# Nanobody variants against a response regulator receiver domain

The target is a response regulator receiver domain-containing protein from Alphaproteobacteria.

Target sequence: MMSTEEKDVVFVLDDDEAVRESLKFSLELEGYAVRTCAEGHELLKHPDLARARCLILDYRMPRMDGFEVLDCLVAQRVGVPVILITSNASDALRRRAERVGVHQVLEKPLSDGALMENIQSLLSS

Starting nanobody, numbered sequentially along its chain: QLQLVESGGGLVQAGGSMRLSCAASRNIANYLVGWHRQAPGKQRELVAKILRDRTGYADSVKGRFTISRDNTKNTVYLQMNSLKVEDTAVYYCAAFEFSLMLMYWGQGTQVTVSS

Here is the predicted structure of the unmutated complex.
């Protein structure tokens, strides 16, 4: 069993504490080291962000939407791979996500296992 | 919509036991399900959670409370033993649906522990 320092670091950005803790519990069961952030500014200043192997970002947030966060990551030249989750993945949204370098767009409702499969695929490349 | 209905609450003497039930309106076998509680004037706190066969507990209840599930009945249980007055609260069942990344909450059941 690998130490916590050797586990892949995954970030979760979501404004709902219960959702963050639920995802954290689930991802830790899969063997990931999980960091959670309630807001974009907390994420952008996080000391472990540069080591992150994946960022899971829910598009729907009340103060700062997912694209505002993505624009800041690009401006700061943070190269963390991003999985963007949205309720409505229109062609326009997918093209916008591609322009800012989002690695995957997942539309809710997610199929069983889709999130974990996408994380694993991301980490295996 | 997923509906969660708690039952089993009531009045119990300190040192006693009580079992809460959370009945779901549809299959929740793949959901992360938890019990939360809120005492008057306090923030709601997680008490216990279960996903598949893995469980977690708050320090304040570890060793006294047990969460379990019966997937054939779409029901999650909280067995509460060695109850203390400070366990007095409204207990809420919550389920996290991964496909929508949403929490569903029940309306709560009152547990009152008398000295």
């Amino acid at each position: 069993m690998m130490s916590t320092e050797e586990k892949d670091v995954v970030f979760v950005l979501d404004d709902d504490e219960a959702v963050r803790e639920s995802l954290k519990f689930s991802l830790e069961l899969e063997g990931y080291a999980v960091r959670t952030c309630a807001e974009g500014h907390e994420l952008l200043k996080h000391p472990d962000l540069a080591r992150a192997r994946c960022l899971i970002l829910d598009y729907r947030m009340p103060r700062m939407d997912g694209f505002e966060v993505l624009d800041c990551l690009v401006a700061q030249r943070v190269g963390v791979p991003v999985i963007l989750i949205t309720s409505n993945a229109s062609d326009a949204l997918r093209r916008r996500a591609e322009r800012v370098g989002v690695h995957q767009v997942l539309e809710k409702p997610l199929s069983d296992g889709a999130l974990m499969e996408n994380i694993q695929s991301l980490l295996s490349s | 919509q997923l509906q969660l209905v708690e039952s089993g609450g009531g009045l119990v003497q300190a040192g006693g036991s009580m079992r809460l039930s959370c009945a779901a309106s549809r299959n929740i076998a793949n959901y992360l399900v938890g019990w939360h509680r809120q005492a008057p004037g306090k923030q709601r706190e997680l008490v216990a959670k279960i996903l598949r066969d893995r469980t977690g507990y708050a320090d304040s209840v570890k060793g006294r409370f047990t969460i379990s599930r019966d997937n054939t009945k779409n029901t999650v249980y909280l067995q509460m033993n060695s109850l203390k007055v400070e366990d007095t609260a409204v207990y809420y069942c919550a389920a996290f649906e991964f496909s929508l990344m949403l929490m569903y909450w029940g309306q709560g059941t009152q547990v009152t522990v008398s000295s």

All structures and binding changes here are computed predictions, not measurements.

## Design 1: F96R and S99K

What happens when F96R and S99K put two positive charges into the binder's CDR3 loop?

Result: The pair is predicted to destabilize the complex severely. Originally, Phe96 rests against target Val19, Ser22 and Leu23, while Ser99 meets target Pro109 and shares a backbone hydrogen bond with Leu110. The variant cannot be placed reliably, but charges plausibly suit this largely nonpolar surface poorly.

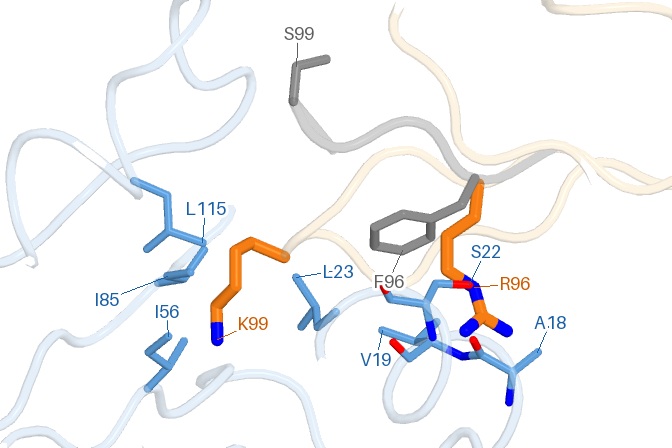
F96R and S99K are overlaid on the earlier pose, with old side chains gray, new ones orange and target residues, including Val19 and Leu23, blue. Only one of the repeated predictions is pictured each time, with dashes for its possible hydrogen bonds; some don't hold up in repeat predictions, and the text doesn't count them.

## Design 2: M103S

Does it matter if M103S shortens a CDR3 side chain?

Result: The mutation is predicted to be tolerated, without benefit, so the start is retained. Met103 lies against target Ala18, which serine only grazes. Elsewhere, binder Met101 gains target Lys108, while binder Arg52 loses its salt bridge to target Glu30 and binder Phe96 leaves target Leu23.

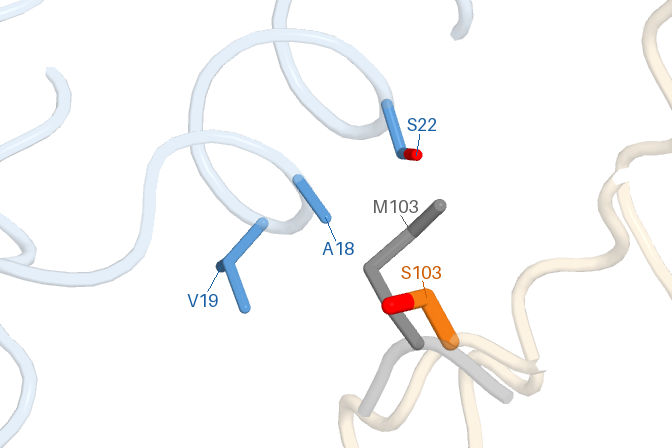
M103S is shown beside target Ala18, Val19 and Ser22.

## Design 3: N30M

How does N30M, a nonpolar substitution in CDR1, fare?

Result: Predicted stability is essentially unchanged, and the mutation is dropped. Asn30 only brushes target Asp112, and methionine finds no lasting partner, suggesting a peripheral position.

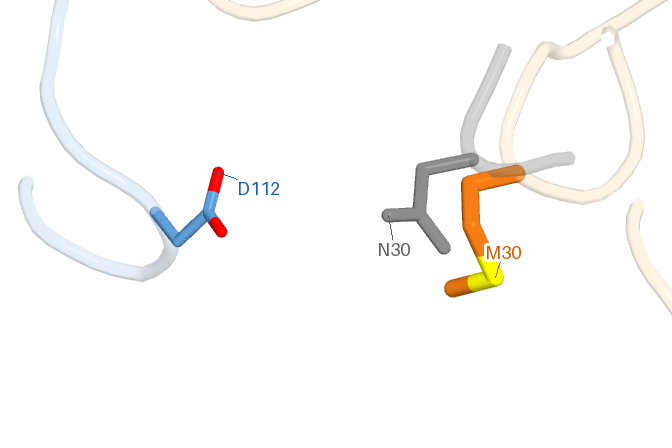
N30M is drawn with target Asp112.

## Design 4: K49Y

What follows when K49Y exchanges a CDR2 charge for an aromatic ring?

Result: The exchange is predicted to be neutral and is not kept. Both side chains lean on target Phe25, which apparently accepts either lysine's hydrocarbon stem or a ring. Binder Arg52 again loses its salt bridge to target Glu30.

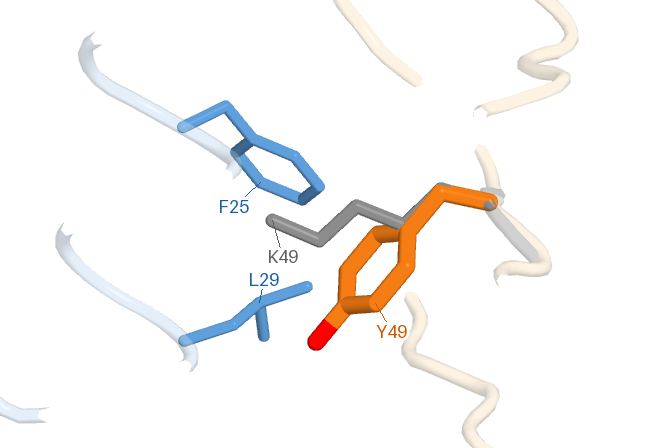
K49Y appears near target Phe25 and Leu29, with the old binder overlaid on the new pose.

## Design 5: L51G and L100V

What is the effect of trimming two binder leucines with L51G and L100V?

Result: Together they are predicted to be damaging. Leu51 in CDR2 covers target Phe25, Ser26 and Leu29, and Leu100 in CDR3 meets target Pro109. No dependable pose emerges, so lost hydrophobic contact is only a likely explanation.

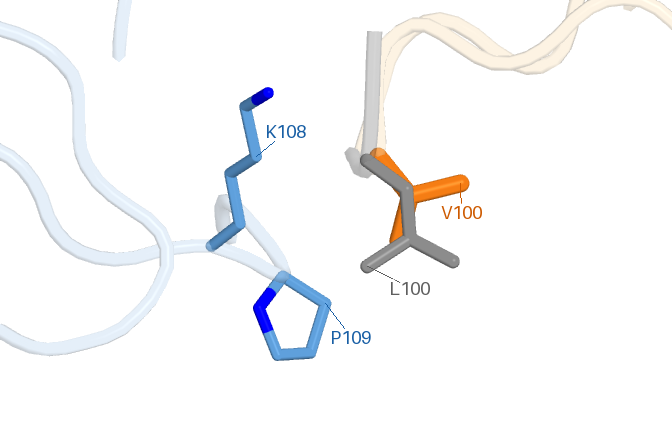
L100V is shown with target Lys108 and Pro109.

## Design 6: M101L

How does the complex respond to M101L, a conservative mutation in CDR3?

Result: Leucine is predicted to stabilize it greatly, making this the best design so far. Met101 contacts target Leu23 and Ile85. Leu101 keeps the Ile85 contact, and binder Phe98 gains target Leu115. The branched, less flexible side chain may seat the loop better.

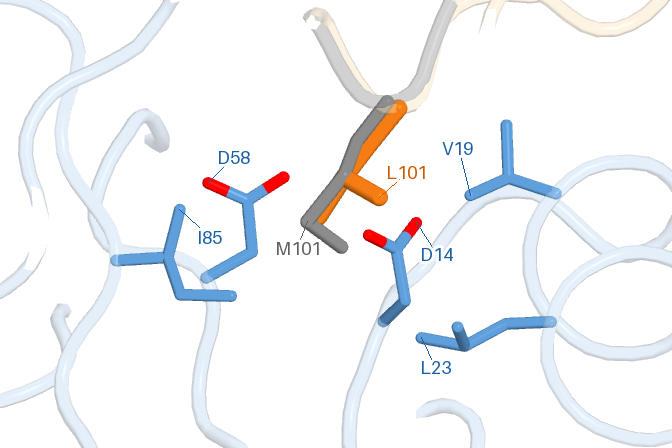
M101L is shown among target Val19, Leu23, Asp58 and Ile85.

## Design 7: M103S

With binder Leu101 carried forward, what does M103S do?

Result: This time it is predicted to be highly damaging and is discarded. Met103 here touches target Ala18 and Val19; serine trades these contacts for a hydrogen bond to target Asp16. Binder Phe98 also loses target Met116. The new bond apparently cannot repay the lost nonpolar contact in this background.

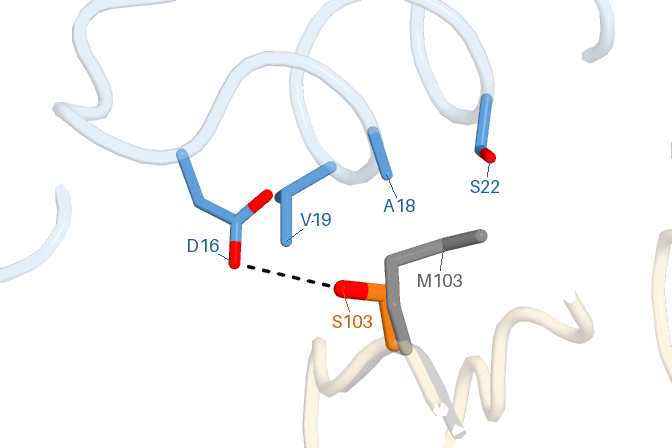
M103S appears with target Asp16, Ala18 and Val19.

## Design 8: F96V and F98L

What if F96V and F98L replace both CDR3 rings with smaller hydrophobic groups?

Result: Strong destabilization is predicted. Phe96 sits against target Val19, Ser22 and Leu23, and Phe98 against target Leu23, Ser26, Leu115 and Met116. Smaller groups may underfill this surface, although the variant's placement is too uncertain to tell.

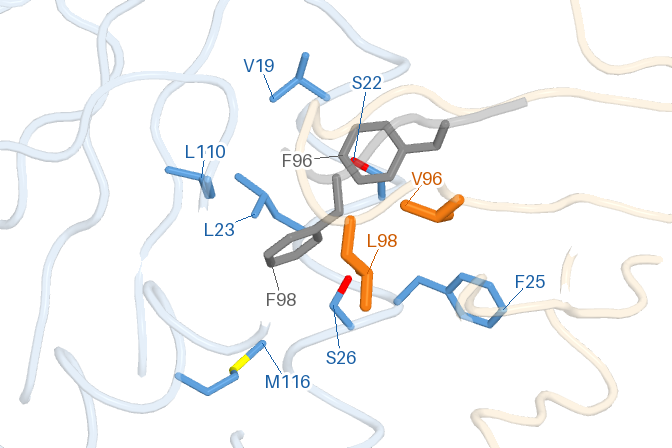
F96V and F98L are drawn near target Val19, Leu23 and Met116.

## Design 9: E97P and F98D

How do the adjacent CDR3 mutations E97P and F98D fare?

Result: They are predicted to damage the complex badly, and no reliable pose results. Glu97 has no steady target partner, but proline could distort the loop. Aspartate replaces the Phe98 ring with a short, charged group that probably cannot cover target Leu23, Leu115 and Met116.

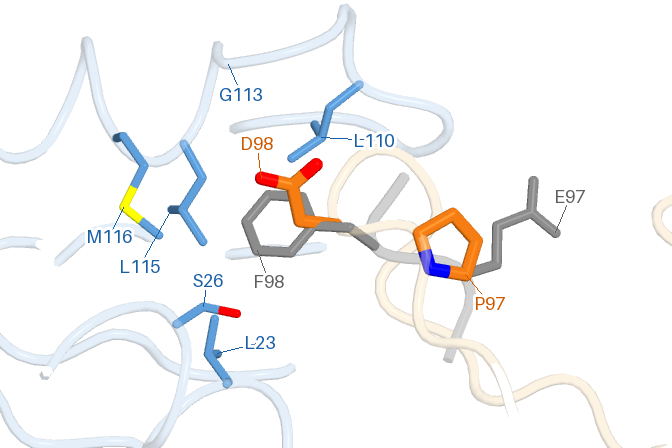
E97P and F98D appear beside target Leu23, Leu115 and Met116.

## Design 10: L32V and M103S

What happens when L32V in CDR1 accompanies M103S?

Result: The combination is predicted to be advantageous, and both mutations join Leu101 in the best design so far. Leu32 contacts target Ser22 and Phe25, whereas valine keeps only Ser22. Ser103 again exchanges target Ala18 and Val19 for a hydrogen bond to Asp16. Binder Ser99 loses target Pro109, but the framework engages: His36 touches and hydrogen-bonds to target Glu17, and Leu46 meets target Glu21.

Only L32V separates this design from Design 7, so valine makes the difference when Ser103 is present. Its smaller size may let the framework settle against the target helix.

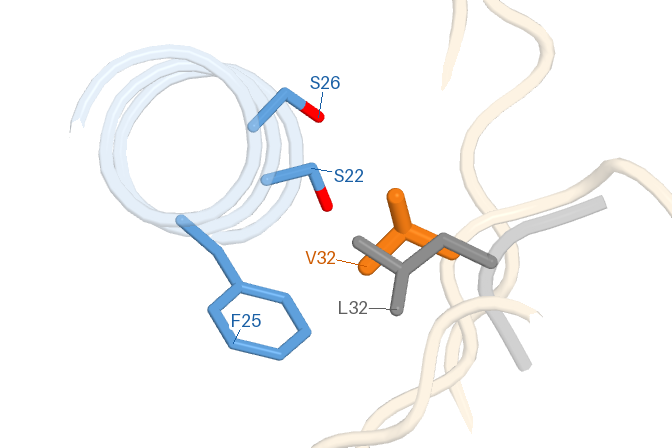
L32V is shown with target Ser22, Phe25 and Ser26.

## Design 11: G56V and F96L

What comes of pairing G56V in CDR2 with F96L in CDR3?

Result: The complex is predicted to be sharply destabilized, with no trustworthy pose. Gly56 only skims target Phe25, and valine might crowd that spot or strain the backbone. Leucine may also fail to reproduce Phe96's fit against target Val19, Ser22 and Leu23.

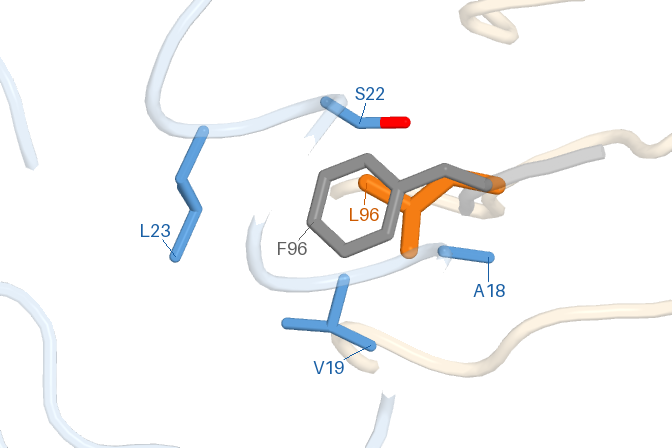
F96L is drawn beside target Val19, Ser22 and Leu23.

## Design 12: V32W and F98L

V32W adds a ring system to CDR1 while F98L removes one from CDR3. What is the net effect?

Result: The pair is predicted to be very damaging. Val32 touches only target Ser22, while tryptophan also reaches Ala18, Glu21 and Phe25. However, Leu98 scarcely reaches target Leu23 and Leu115 and loses Met116, all partners of Phe98. Binder His36 loses its hydrogen bond to target Glu17, and binder Leu101 loses a contact with target Leu23. Tryptophan may wedge the surfaces apart, though its effect is not isolated.

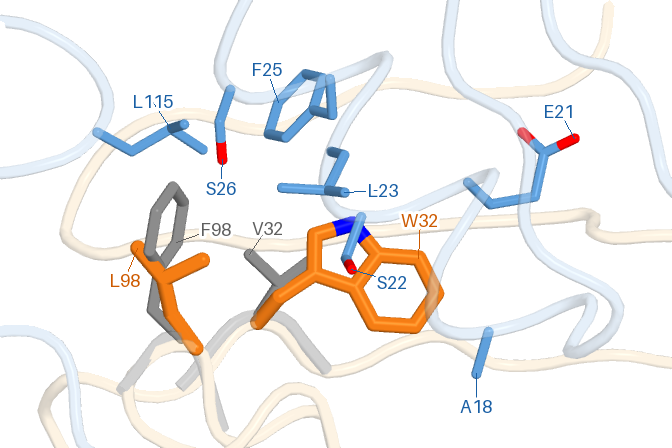
V32W and F98L appear with target Ser22, Leu23, Phe25 and Leu115.

## Design 13: I50L and R54Y

How does the binder fare with I50L and R54Y in CDR2?

Result: These mutations are predicted to destabilize the complex. Binder position 50 still grazes target Phe25, and position 54 still rests on target Leu29, so the contacts do not explain the loss.

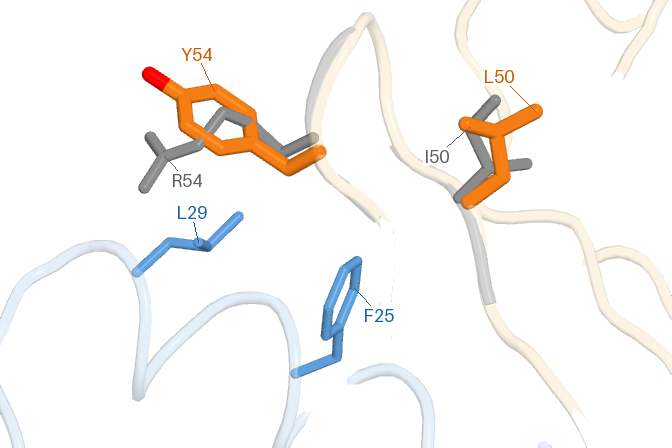
I50L and R54Y are shown near target Phe25 and Leu29.

## Design 14: F98E and L101Y

What happens when F98E and L101Y bring an acid and a phenol into CDR3?

Result: They are predicted to stabilize the complex, and both enter the best design so far. Leu101 contacts target Leu23 and Ile85; tyrosine keeps both and adds Val19, Ile56, Asp58 and Lys108. Glu98 retains target Leu115 but gives up Leu23 and Met116, and binder Leu100 loses a backbone hydrogen bond to target Lys108. Tyrosine's ring and hydroxyl plausibly suit this pocket of nonpolar and charged residues, but neither mutation is tested alone.

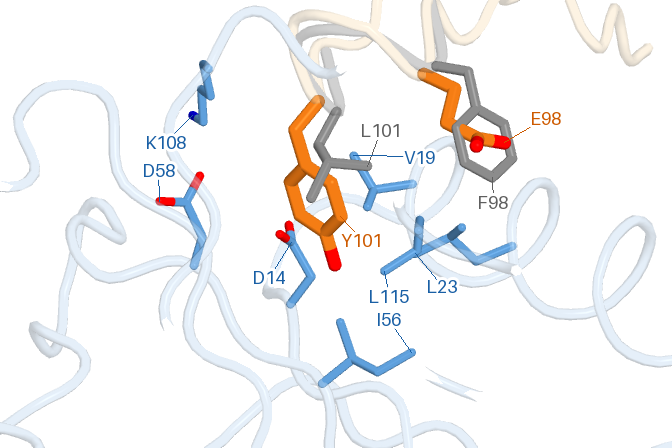
F98E and L101Y are drawn among target Leu23, Ile56, Asp58, Lys108 and Leu115.

## Design 15: R54V and F96V

What do two valines, from R54V in CDR2 and F96V in CDR3, do?

Result: Heavy damage to the complex is predicted. Binder position 54 shifts from target Leu29 to Phe25. Val96 touches target Ala18 and Ser22, losing phenylalanine's hold on Val19 and Leu23. Despite some new contacts elsewhere, binder Tyr101 loses target Ile56 and Asp58, suggesting that Phe96 helps seat it.

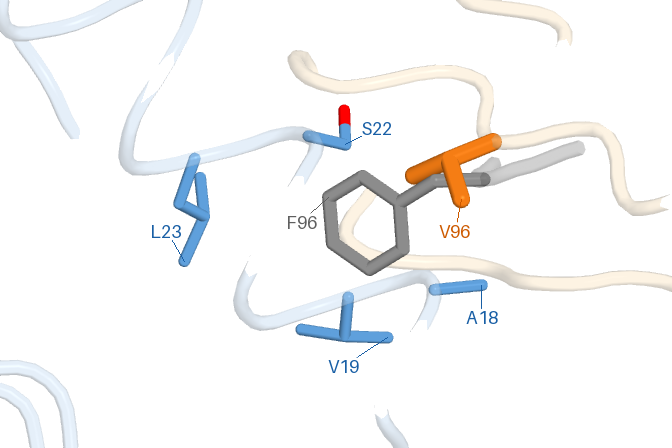
F96V appears beside target Ala18, Val19, Ser22 and Leu23.

## Design 16: K49V

Does shortening a CDR2 side chain and removing its charge with K49V matter?

Result: The mutation is predicted to be tolerated but brings no gain and is not kept. Valine, like lysine, lies against target Phe25, so the charge seems dispensable.

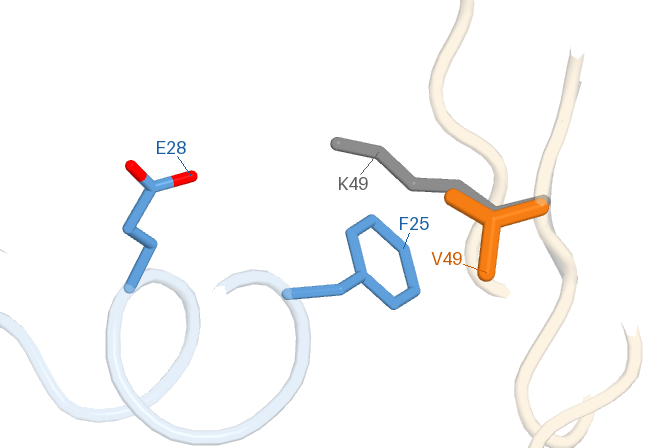
K49V is shown with target Phe25 and Glu28.

## What this target wants from a binder

Design 14 is the best overall. Relative to the start it carries L32V, F98E, M101Y and M103S, which together are predicted to stabilize the complex greatly.

Final sequence: QLQLVESGGGLVQAGGSMRLSCAASRNIANYVVGWHRQAPGKQRELVAKILRDRTGYADSVKGRFTISRDNTKNTVYLQMNSLKVEDTAVYYCAAFEESLYLSYWGQGTQVTVSS

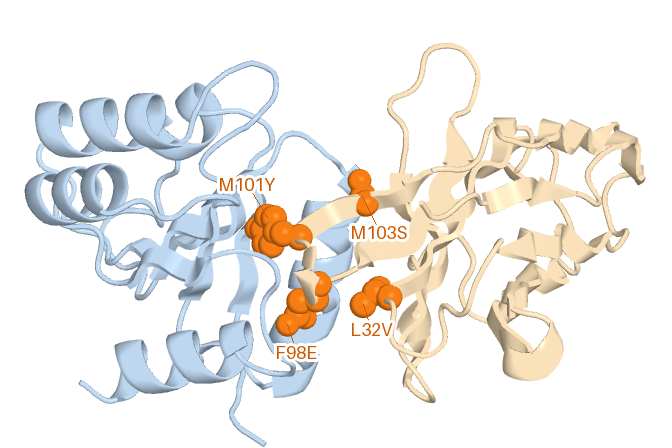
The whole final complex shows the target in pale blue, the binder in pale orange and side chains differing from the start as orange spheres.

The predictions favor an interface carried by CDR3, with Phe96 against target Val19, Ser22 and Leu23, and Tyr101, alongside Glu98, reaching target Ile56, Asp58 and Ile85. Binder Ser99 and Leu100 hold the target loop at Leu110 and Pro109. They also favor a compact Val32 paired with a small, polar Ser103, which hydrogen-bonds to target Asp16 while the framework engages target Glu17. In CDR2, Leu51 offers nonpolar surface to target Phe25, and position 49 accepts varied side chains.

The predictions argue against replacing binder Phe96, since every design that does so fares far worse, although each carries a second mutation. With the same caveat, they disfavor bulk at binder position 32 and glycine at 51. Mutations also need reassessing in each background: M103S is predicted to be neutral, highly damaging or part of an improvement, depending on the residues that accompany it.